# Design review: a minibinder for a phosphatidylethanolamine-binding protein

This site sets nonpolar and aromatic side chains on β-strands among loops and helices that carry charged groups. A binder has to cover the oily surface without stranding those charges or the exposed backbone away from water. The target is a phosphatidylethanolamine-binding protein from Apocrita, and the binder has 94 residues. All structures and outcomes here are computed, not measured.

Target sequence: MAHDLMLVEAMTNAMTLSCVDADVPTRKGYNREFRHWLVGNIPEENIAKGEVLAEYVGPAPPKGSGKHRYIFLVYKQNQGSITFDERRLSNRDGPQRKRFNIKKFAEKYSLEGPIAGNFMRAEYDDNVPTYAKLLGF

Starting binder: SVVVVAQDFEEDPEEAFDAALADYLSDEELARTRERYRRAVARLRAEGVDEVVIDPPPPEATPEEVAAFLRRLFRRDGSPRPLDLSRVRRRRRS

The predicted pose of the binder on its target:
Amino acid sequence: MAHDLMLVEAMTNAMTLSCVDADVPTRKGYNREFRHWLVGNIPEENIAKGEVLAEYVGPAPPKGSGKHRYIFLVYKQNQGSITFDERRLSNRDGPQRKRFNIKKFAEKYSLEGPIAGNFMRAEYDDNVPTYAKLLGF
Amino acid sequence: SVVVVAQDFEEDPEEAFDAALADYLSDEELARTRERYRRAVARLRAEGVDEVVIDPPPPEATPEEVAAFLRRLFRRDGSPRPLDLSRVRRRRRS
């Protein structure tokens, strides 16, 4: 039974999922981490039924800042449901997302893990201007 | 504007994986997931894929859309998933 079953095992308990940008403002990371998404109390694998602590904000790396690593981490909540004493962040809250410390967050709530992880990288690209118009620029 | 480069196979895939996740995963978890990542990259390279570009969920994606994207990053058994080639854009190298 390879590592392929780790996420399935976590789904028998409530989970916490995070997405953080480790390279804020650049690879030097002195404002790391920027929390892009944080969801707790996820039942099994149904992320949409989880308790959103920070609403998703998609990648928006500035022109010239290089590639940013977006790290997805899954933690197991061994004691089931948690009462999170965290300020909830909407997709309009930016400054409060900076200098997050996912390790200390996991320690605060006694989360096990991370038990799974993945990543992607994103950079500014002149050839994809679509979202500027949608956002009113 | 924003574009996401999900994978970049020009780099040493083991080093890229470790650089991305070593600060976050335990040594045991890192070792377990690195091999799956290495195999996935090797398979794509054997198919002639040098770089994969995908679009992430947009900045205002709903929780359901983000969850669907995340499920594309992981198989149902929790292992990392190779990129969905049906939505791949190749970056020109020369």
């Amino acid at each position: 039974m390879a590592h392929d079953l780790m996420l399935v095992e976590a789904m028998t308990n409530a989970m916490t999922l995070s997405c953080v940008d480790a390279d804020v403002p650049t690879r030097k990371g002195y404002n790391r981490e920027f929390r892009h998404w944080l969801v707790g109390n996820i039942p099994e694998e149904n992320i949409a039924k989880g308790e959103v602590l920070a609403e998703y904000v998609g990648p928006a790396p500035p022109k010239g800042s290089g590639k940013h690593r977006y790290i997805f981490l899954v933690y197991k909540q061994n004691q089931g449901s948690i009462t999170f004493d965290e300020r909830r962040l909407s997709n309009r809250d930016g400054p409060q997302r900076k200098r997050f410390n996912i390790k200390k967050f996991a320690e605060k709530y006694s989360l096990e893990g991370p038990i799974a992880g993945n990543f992607m990288r994103a950079e500014y690209d002149d050839n994809v201007p679509t979202y500027a118009k949608l956002l009113g620029f | 504007s924003v574009v996401v480069v999900a994978q970049d196979f020009e780099e040493d895939p083991e080093e890229a994986f470790d650089a991305a996740l070593a600060d976050y995963l335990s040594d045991e978890e890192l070792a377990r997931t690195r091999e799956r990542y290495r195999r996935a990259v090797a398979r794509l390279r054997a198919e002639g894929v040098d770089e994969v570009v995908i679009d992430p969920p947009p900045p205002e994606a709903t929780p359901e859309e983000v969850a669907a994207f995340l499920r594309r990053l992981f198989r149902r058994d929790g292992s990392p998933r190779p990129l969905d080639l049906s939505r791949v854009r190749r970056r020109r190298r020369s």

Each design adds substitutions to the incumbent, the best binder so far, and is compared with it. Substitutions always refer to the binder.

## Helix 1 and its neighbors on the target's strands

Y24A/F74L is predicted to impair binding. In the starting binder, Y24 lies against target I71, L73 and I102 and hydrogen-bonds to target E33, while F74 covers target G117 and N118. The new design has no reliable pose. Removing both rings probably costs buried surface, though their shares cannot be separated.

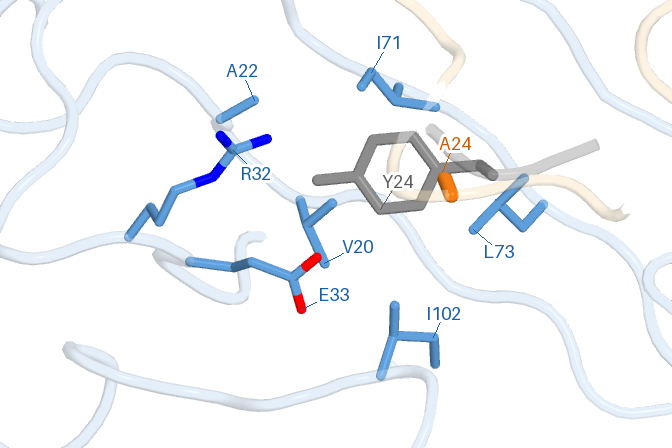
Y24A near target E33, I71, L73 and I102, with the old side chain gray, the new one orange and target residues blue. Throughout, dashed lines are the polar contacts of just the one model drawn; the discussion ignores those that don't recur across predictions.

With E11Q/L21N, predicted affinity decreases. Binder E11 forms a salt bridge with target R121, which neutral glutamine cannot reproduce. Binder L21 rests on target I71, N118 and F119, a largely nonpolar setting for asparagine's amide. Either could explain the loss, but the model cannot place this binder with confidence.

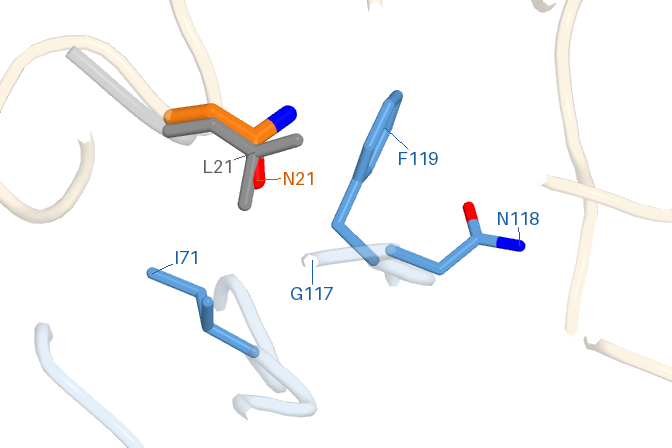
L21N beside target I71, G117, N118 and F119.

L21M/T33F increases predicted affinity and becomes the incumbent. Methionine keeps leucine's partners and adds target G117. Binder T33 has no lasting contact, whereas phenylalanine spreads across target P114, I115, A116 and G117. A flexible chain and a flat ring plausibly suit this surface, where glycine and alanine allow a close approach. The pose also shifts, and binder D8 loses its salt bridge to target K67, so the gain belongs to the pair.

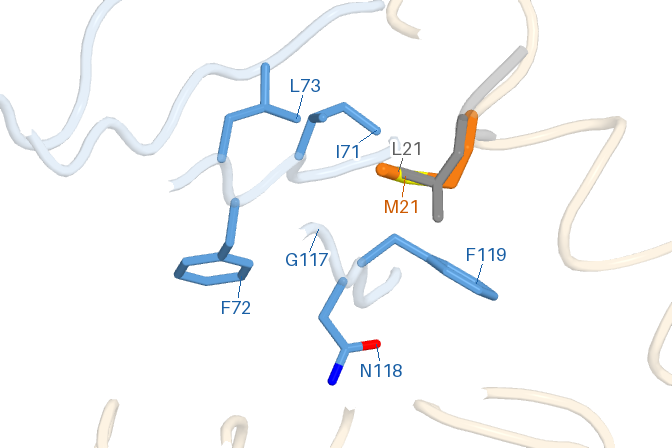
L21M with target I71, G117, N118 and F119 among the surrounding residues.

Predicted affinity falls sharply with Y24S/P56I. The incumbent's Y24 hydrogen-bonds to target R32 and E33 as well as filling nonpolar space, and its P56 touches target P59. No dependable pose emerges after the change. Serine retains a hydroxyl but lacks the ring that carries it to those partners, a likely cost, although replacing the proline may also matter.

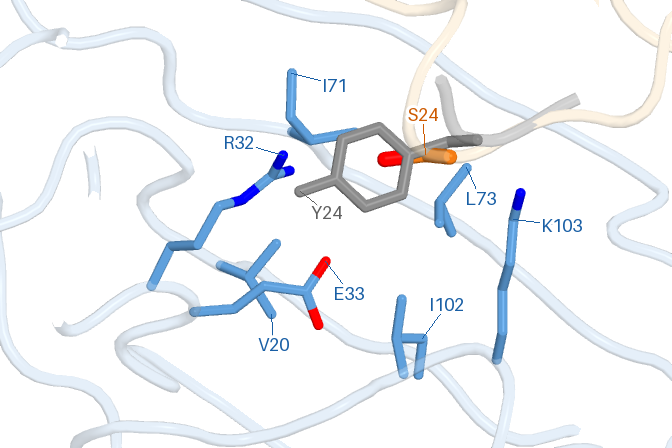
Y24S near target R32, E33, I71, L73 and I102.

## The N-terminus and the helical contacts

V2G/V66L is predicted to improve binding and is carried forward. Binder V2 rests against target P59, A122 and Y131, while glycine instead makes a backbone hydrogen bond with target D125. The neighboring segment rearranges, bringing binder V3 onto target P59 and P61. Binder L66 meets the same target aromatics as valine, W37 and Y56. A freer terminus or fuller packing against those rings could account for the gain.

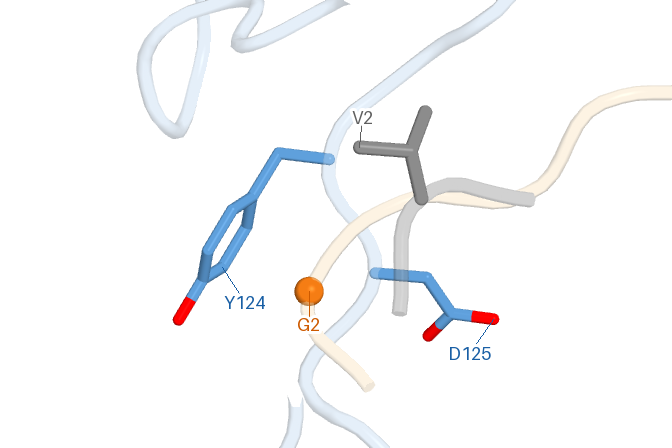
V2G near target Y124 and D125, with the old binder laid onto the new pose.

F33M/P56V leaves predicted affinity about the same, and the incumbent stays. Binder M33 keeps only target A116 among the ring's partners, while V56 retains target P59 and adds M120. One change may offset the other, or both may be mild. Neither phenylalanine at 33 nor proline at 56 appears indispensable.

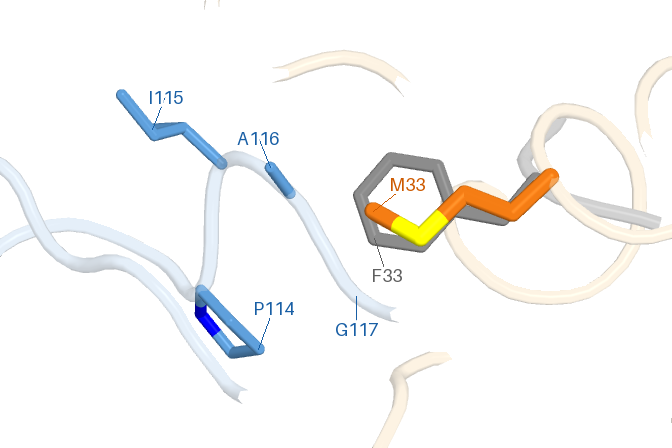
F33M beside target P114, I115, A116 and G117.

Predicted affinity also holds steady with L70M/D77L, which is not adopted. Binder M70 preserves leucine's contacts with target L17, W37 and I47 and adds F72. Binder L77 reaches target N118, where aspartate has no consistent partner. The hydrophobic patch seems to accept either chain at 70, and the extra contacts bring no evident benefit.

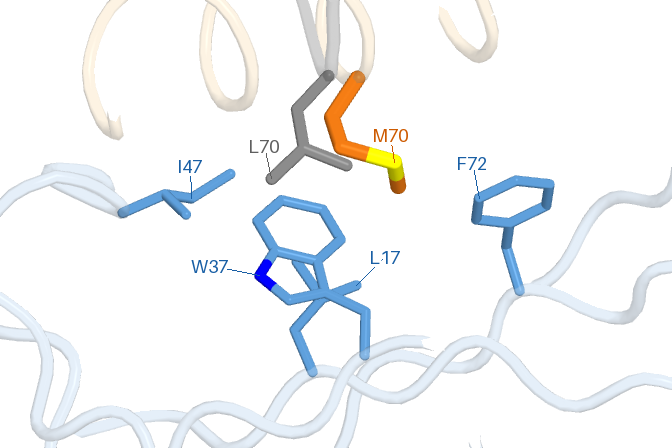
L70M among target L17, W37, I47 and F72.

For M21V/R93L, predicted affinity decreases. Valine still touches target I71 and F119 but no longer reaches G117 or N118, and binder D23 loses its salt bridge to target R69. Binder position 93 makes no regular target contact with either residue. The shorter, β-branched side chain at 21 is therefore the likelier cause.

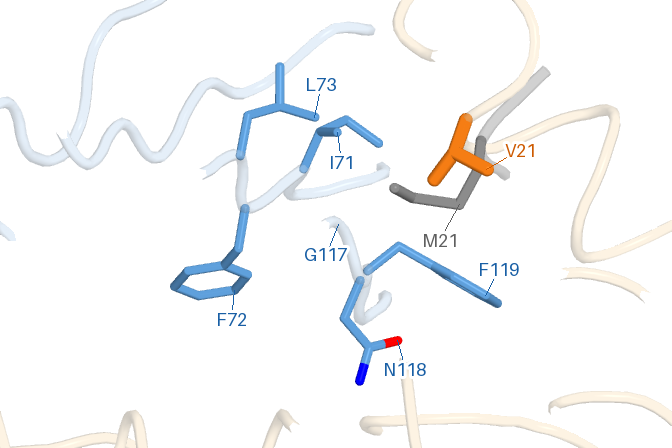
M21V facing target I71, G117, N118 and F119.

V4S/L83S is predicted to improve binding, making it the new incumbent. Binder V4 has a backbone hydrogen bond with target E123 and leans on D125, whereas serine only grazes that region. Binder position 83 stays off the interface. Elsewhere, binder I54 and L73 gain contact with target M120. Serine may suit these positions better than a nonpolar side chain, but the direct contacts do not explain the gain.

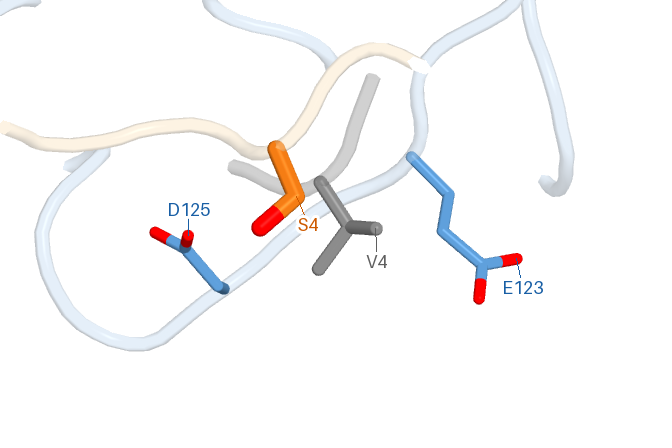
V4S near target E123 and D125.

## Helix 3 and the interface rim

P63W/L70S lowers predicted affinity. Tryptophan extends binder position 63 from target A48 alone to W37, V39, I47, A48 and V52. Binder S70, however, keeps target W37 and loses L17. Given that methionine is tolerated at 70, a small polar residue probably leaves this patch poorly filled. The tryptophan is not tested alone, and its broad footprint does not rescue the pair.

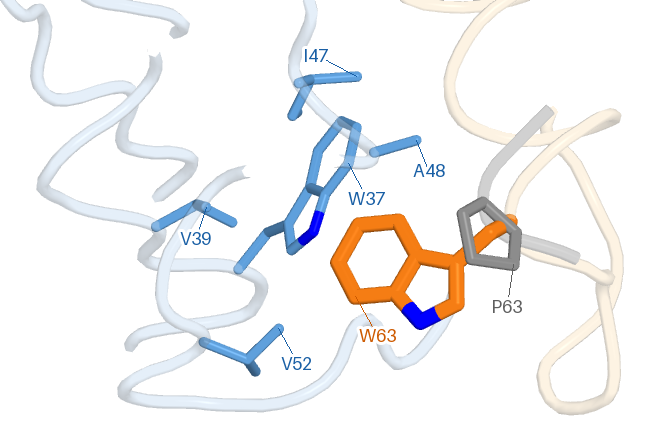
P63W against target W37, V39, I47, A48 and V52.

E29K/P57M is predicted to impair binding. Binder K29 keeps target P114 and adds I115, but forms no salt bridge. Binder M57 still touches target Y56, yet loses the backbone hydrogen bond that proline makes to it. Binder D23 also lets go of target R69 and K103. Proline's rigid ring may help hold the loop in place, though the charge reversal could contribute too.

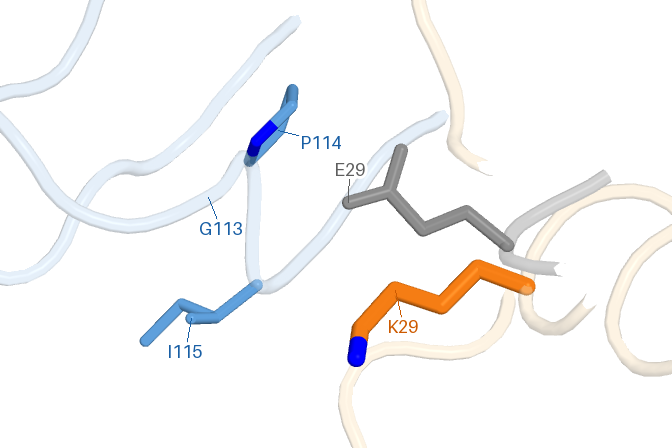
E29K beside target G113, P114 and I115.

## Helix 1 between charged and nonpolar surfaces

A20E/Y24N causes a large decrease in predicted affinity. Where alanine offers a backbone hydrogen bond to target R69 and contact with F119, glutamate adds salt bridges to target R27, R69 and R121. Binder N24 keeps the hydrogen bond to target E33 and still touches I71 and L73, but loses A22 and I102. As with alanine and serine at 24, the missing ring is a plausible cause. The new salt bridges do not compensate, perhaps because burying charges costs favorable interactions with water.

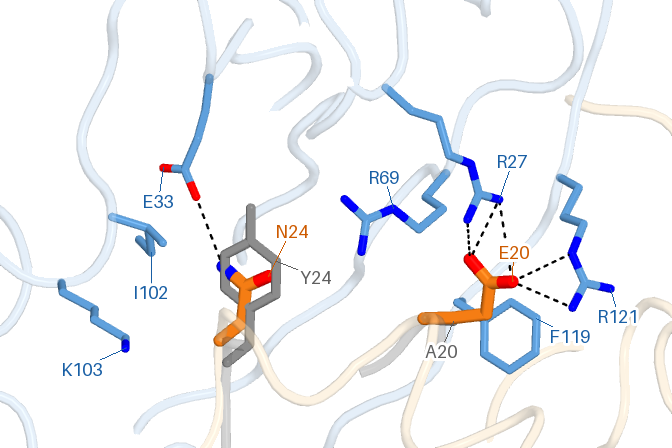
Y24N and A20E with target R27, E33, R69, I102, F119 and R121.

Predicted affinity decreases with V5W/M21Y. Binder W5 adds target P59, Y70 and F72 to valine's contact with M120. Binder Y21 keeps methionine's partners, adds target L73, and hydrogen-bonds to the backbone of target F72 and N118. Meanwhile, binder A20 and D23 lose their polar links to target R69, and D23 loses target K103. One or both bulky rings may displace helix 1, gaining local contacts at their neighbors' expense.

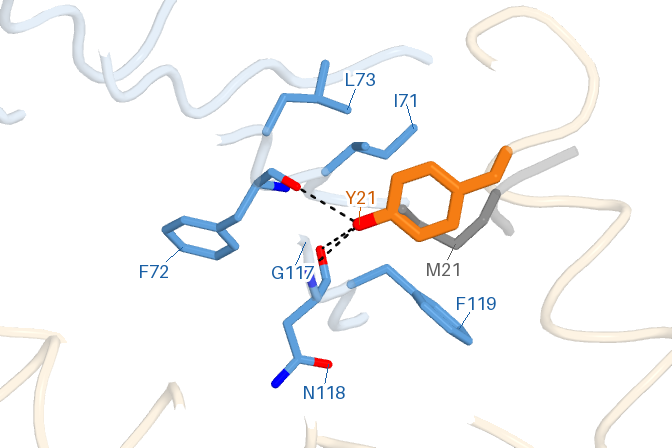
M21Y near target I71, F72, L73, G117, N118 and F119.

## The binder's periphery

A6T/R43E is predicted to improve binding and replaces the incumbent. Binder A6 makes a backbone hydrogen bond with target R121, while threonine has no persistent contact. Binder position 43 does not engage the target before or after. The contacts offer no explanation, although an effect on the binder's fold or overall charge is possible.

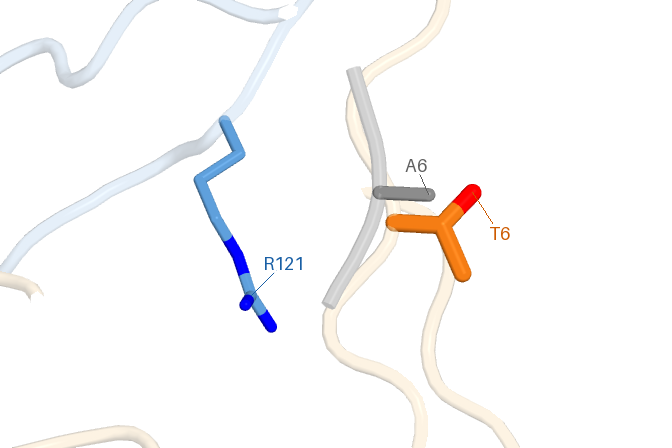
A6T beside target R121.

S86P/R90L is predicted to impair binding severely. Neither binder position has a steady target contact in either design. Binder F69 loses target M120 while the N-terminal segment gains contacts, which hardly accounts for so large a loss. Proline's backbone restriction or the exchange of a charge for a nonpolar group may act indirectly.

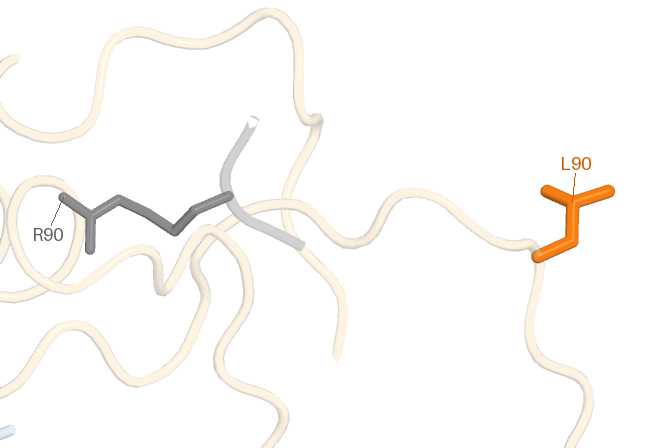
R90L, with the old binder laid onto the new pose and no target residue close enough to draw.

## The surface around target G117

With M21I/F33I, predicted affinity drops steeply. Binder I21 keeps target I71, G117 and N118 but loses F119. Binder I33 only brushes target G117, giving up the ring's coverage of P114 through A116, and binder D23 loses its salt bridge to target R69. Both new side chains are hydrophobic, so shape is the likely problem: β-branching puts bulk near the helix backbone and offers less reach. Neither substitution can be blamed alone.

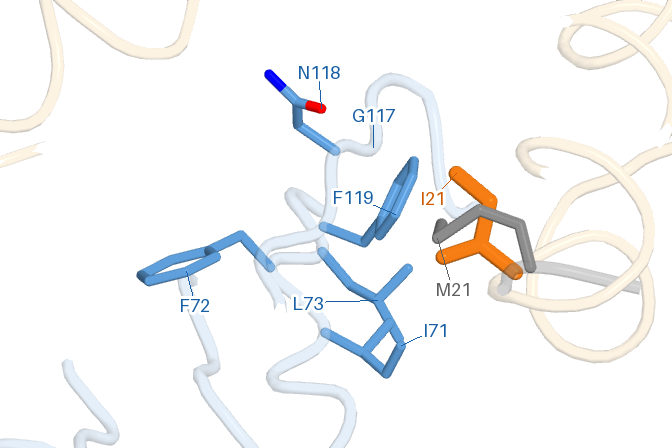
M21I near target I71, G117, N118 and F119.

## What this target wants

The best design carries V2G/V4S/A6T/L21M/T33F/R43E/V66L/L83S. Its interface is modelled with confidence, and its predicted affinity is far higher than that of the starting binder.

Final binder: SGVSVTQDFEEDPEEAFDAAMADYLSDEELARFRERYRRAVAELRAEGVDEVVIDPPPPEATPEELAAFLRRLFRRDGSPRPSDLSRVRRRRRS

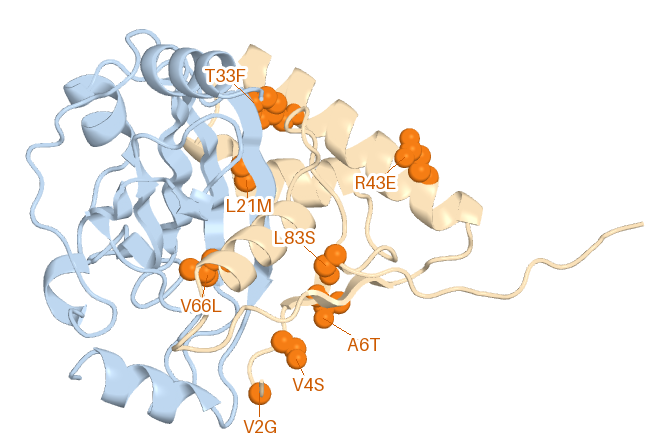
The final complex, with the target pale blue, the binder pale orange and side chains that differ from the start as orange spheres.

The predictions favor tyrosine at binder position 24, with its ring against target I71, L73 and I102 and a hydrogen bond to target E33. At binder 21, they favor flexible, nonpolar methionine spanning target I71 and G117 through F119. Binder 33 is well served by phenylalanine across target P114 through G117, with methionine apparently tolerated.

On helix 3, the favored design places leucines at 66 and 70 against the hydrophobic patch around target W37, and methionine also fits at 70. It retains binder P57 on target Y56, binder F74 near target G117 and N118, and salt bridges from binder E11 and D23 to target R121 and R69, respectively.

The predictions argue against small replacements at binder 24, asparagine, tyrosine or β-branched residues at 21, isoleucine at 33, and serine at 70. Each preference is an inference from paired substitutions. Added bulk or extra salt bridges do not ensure higher predicted affinity, and positions away from the interface can move it in either direction.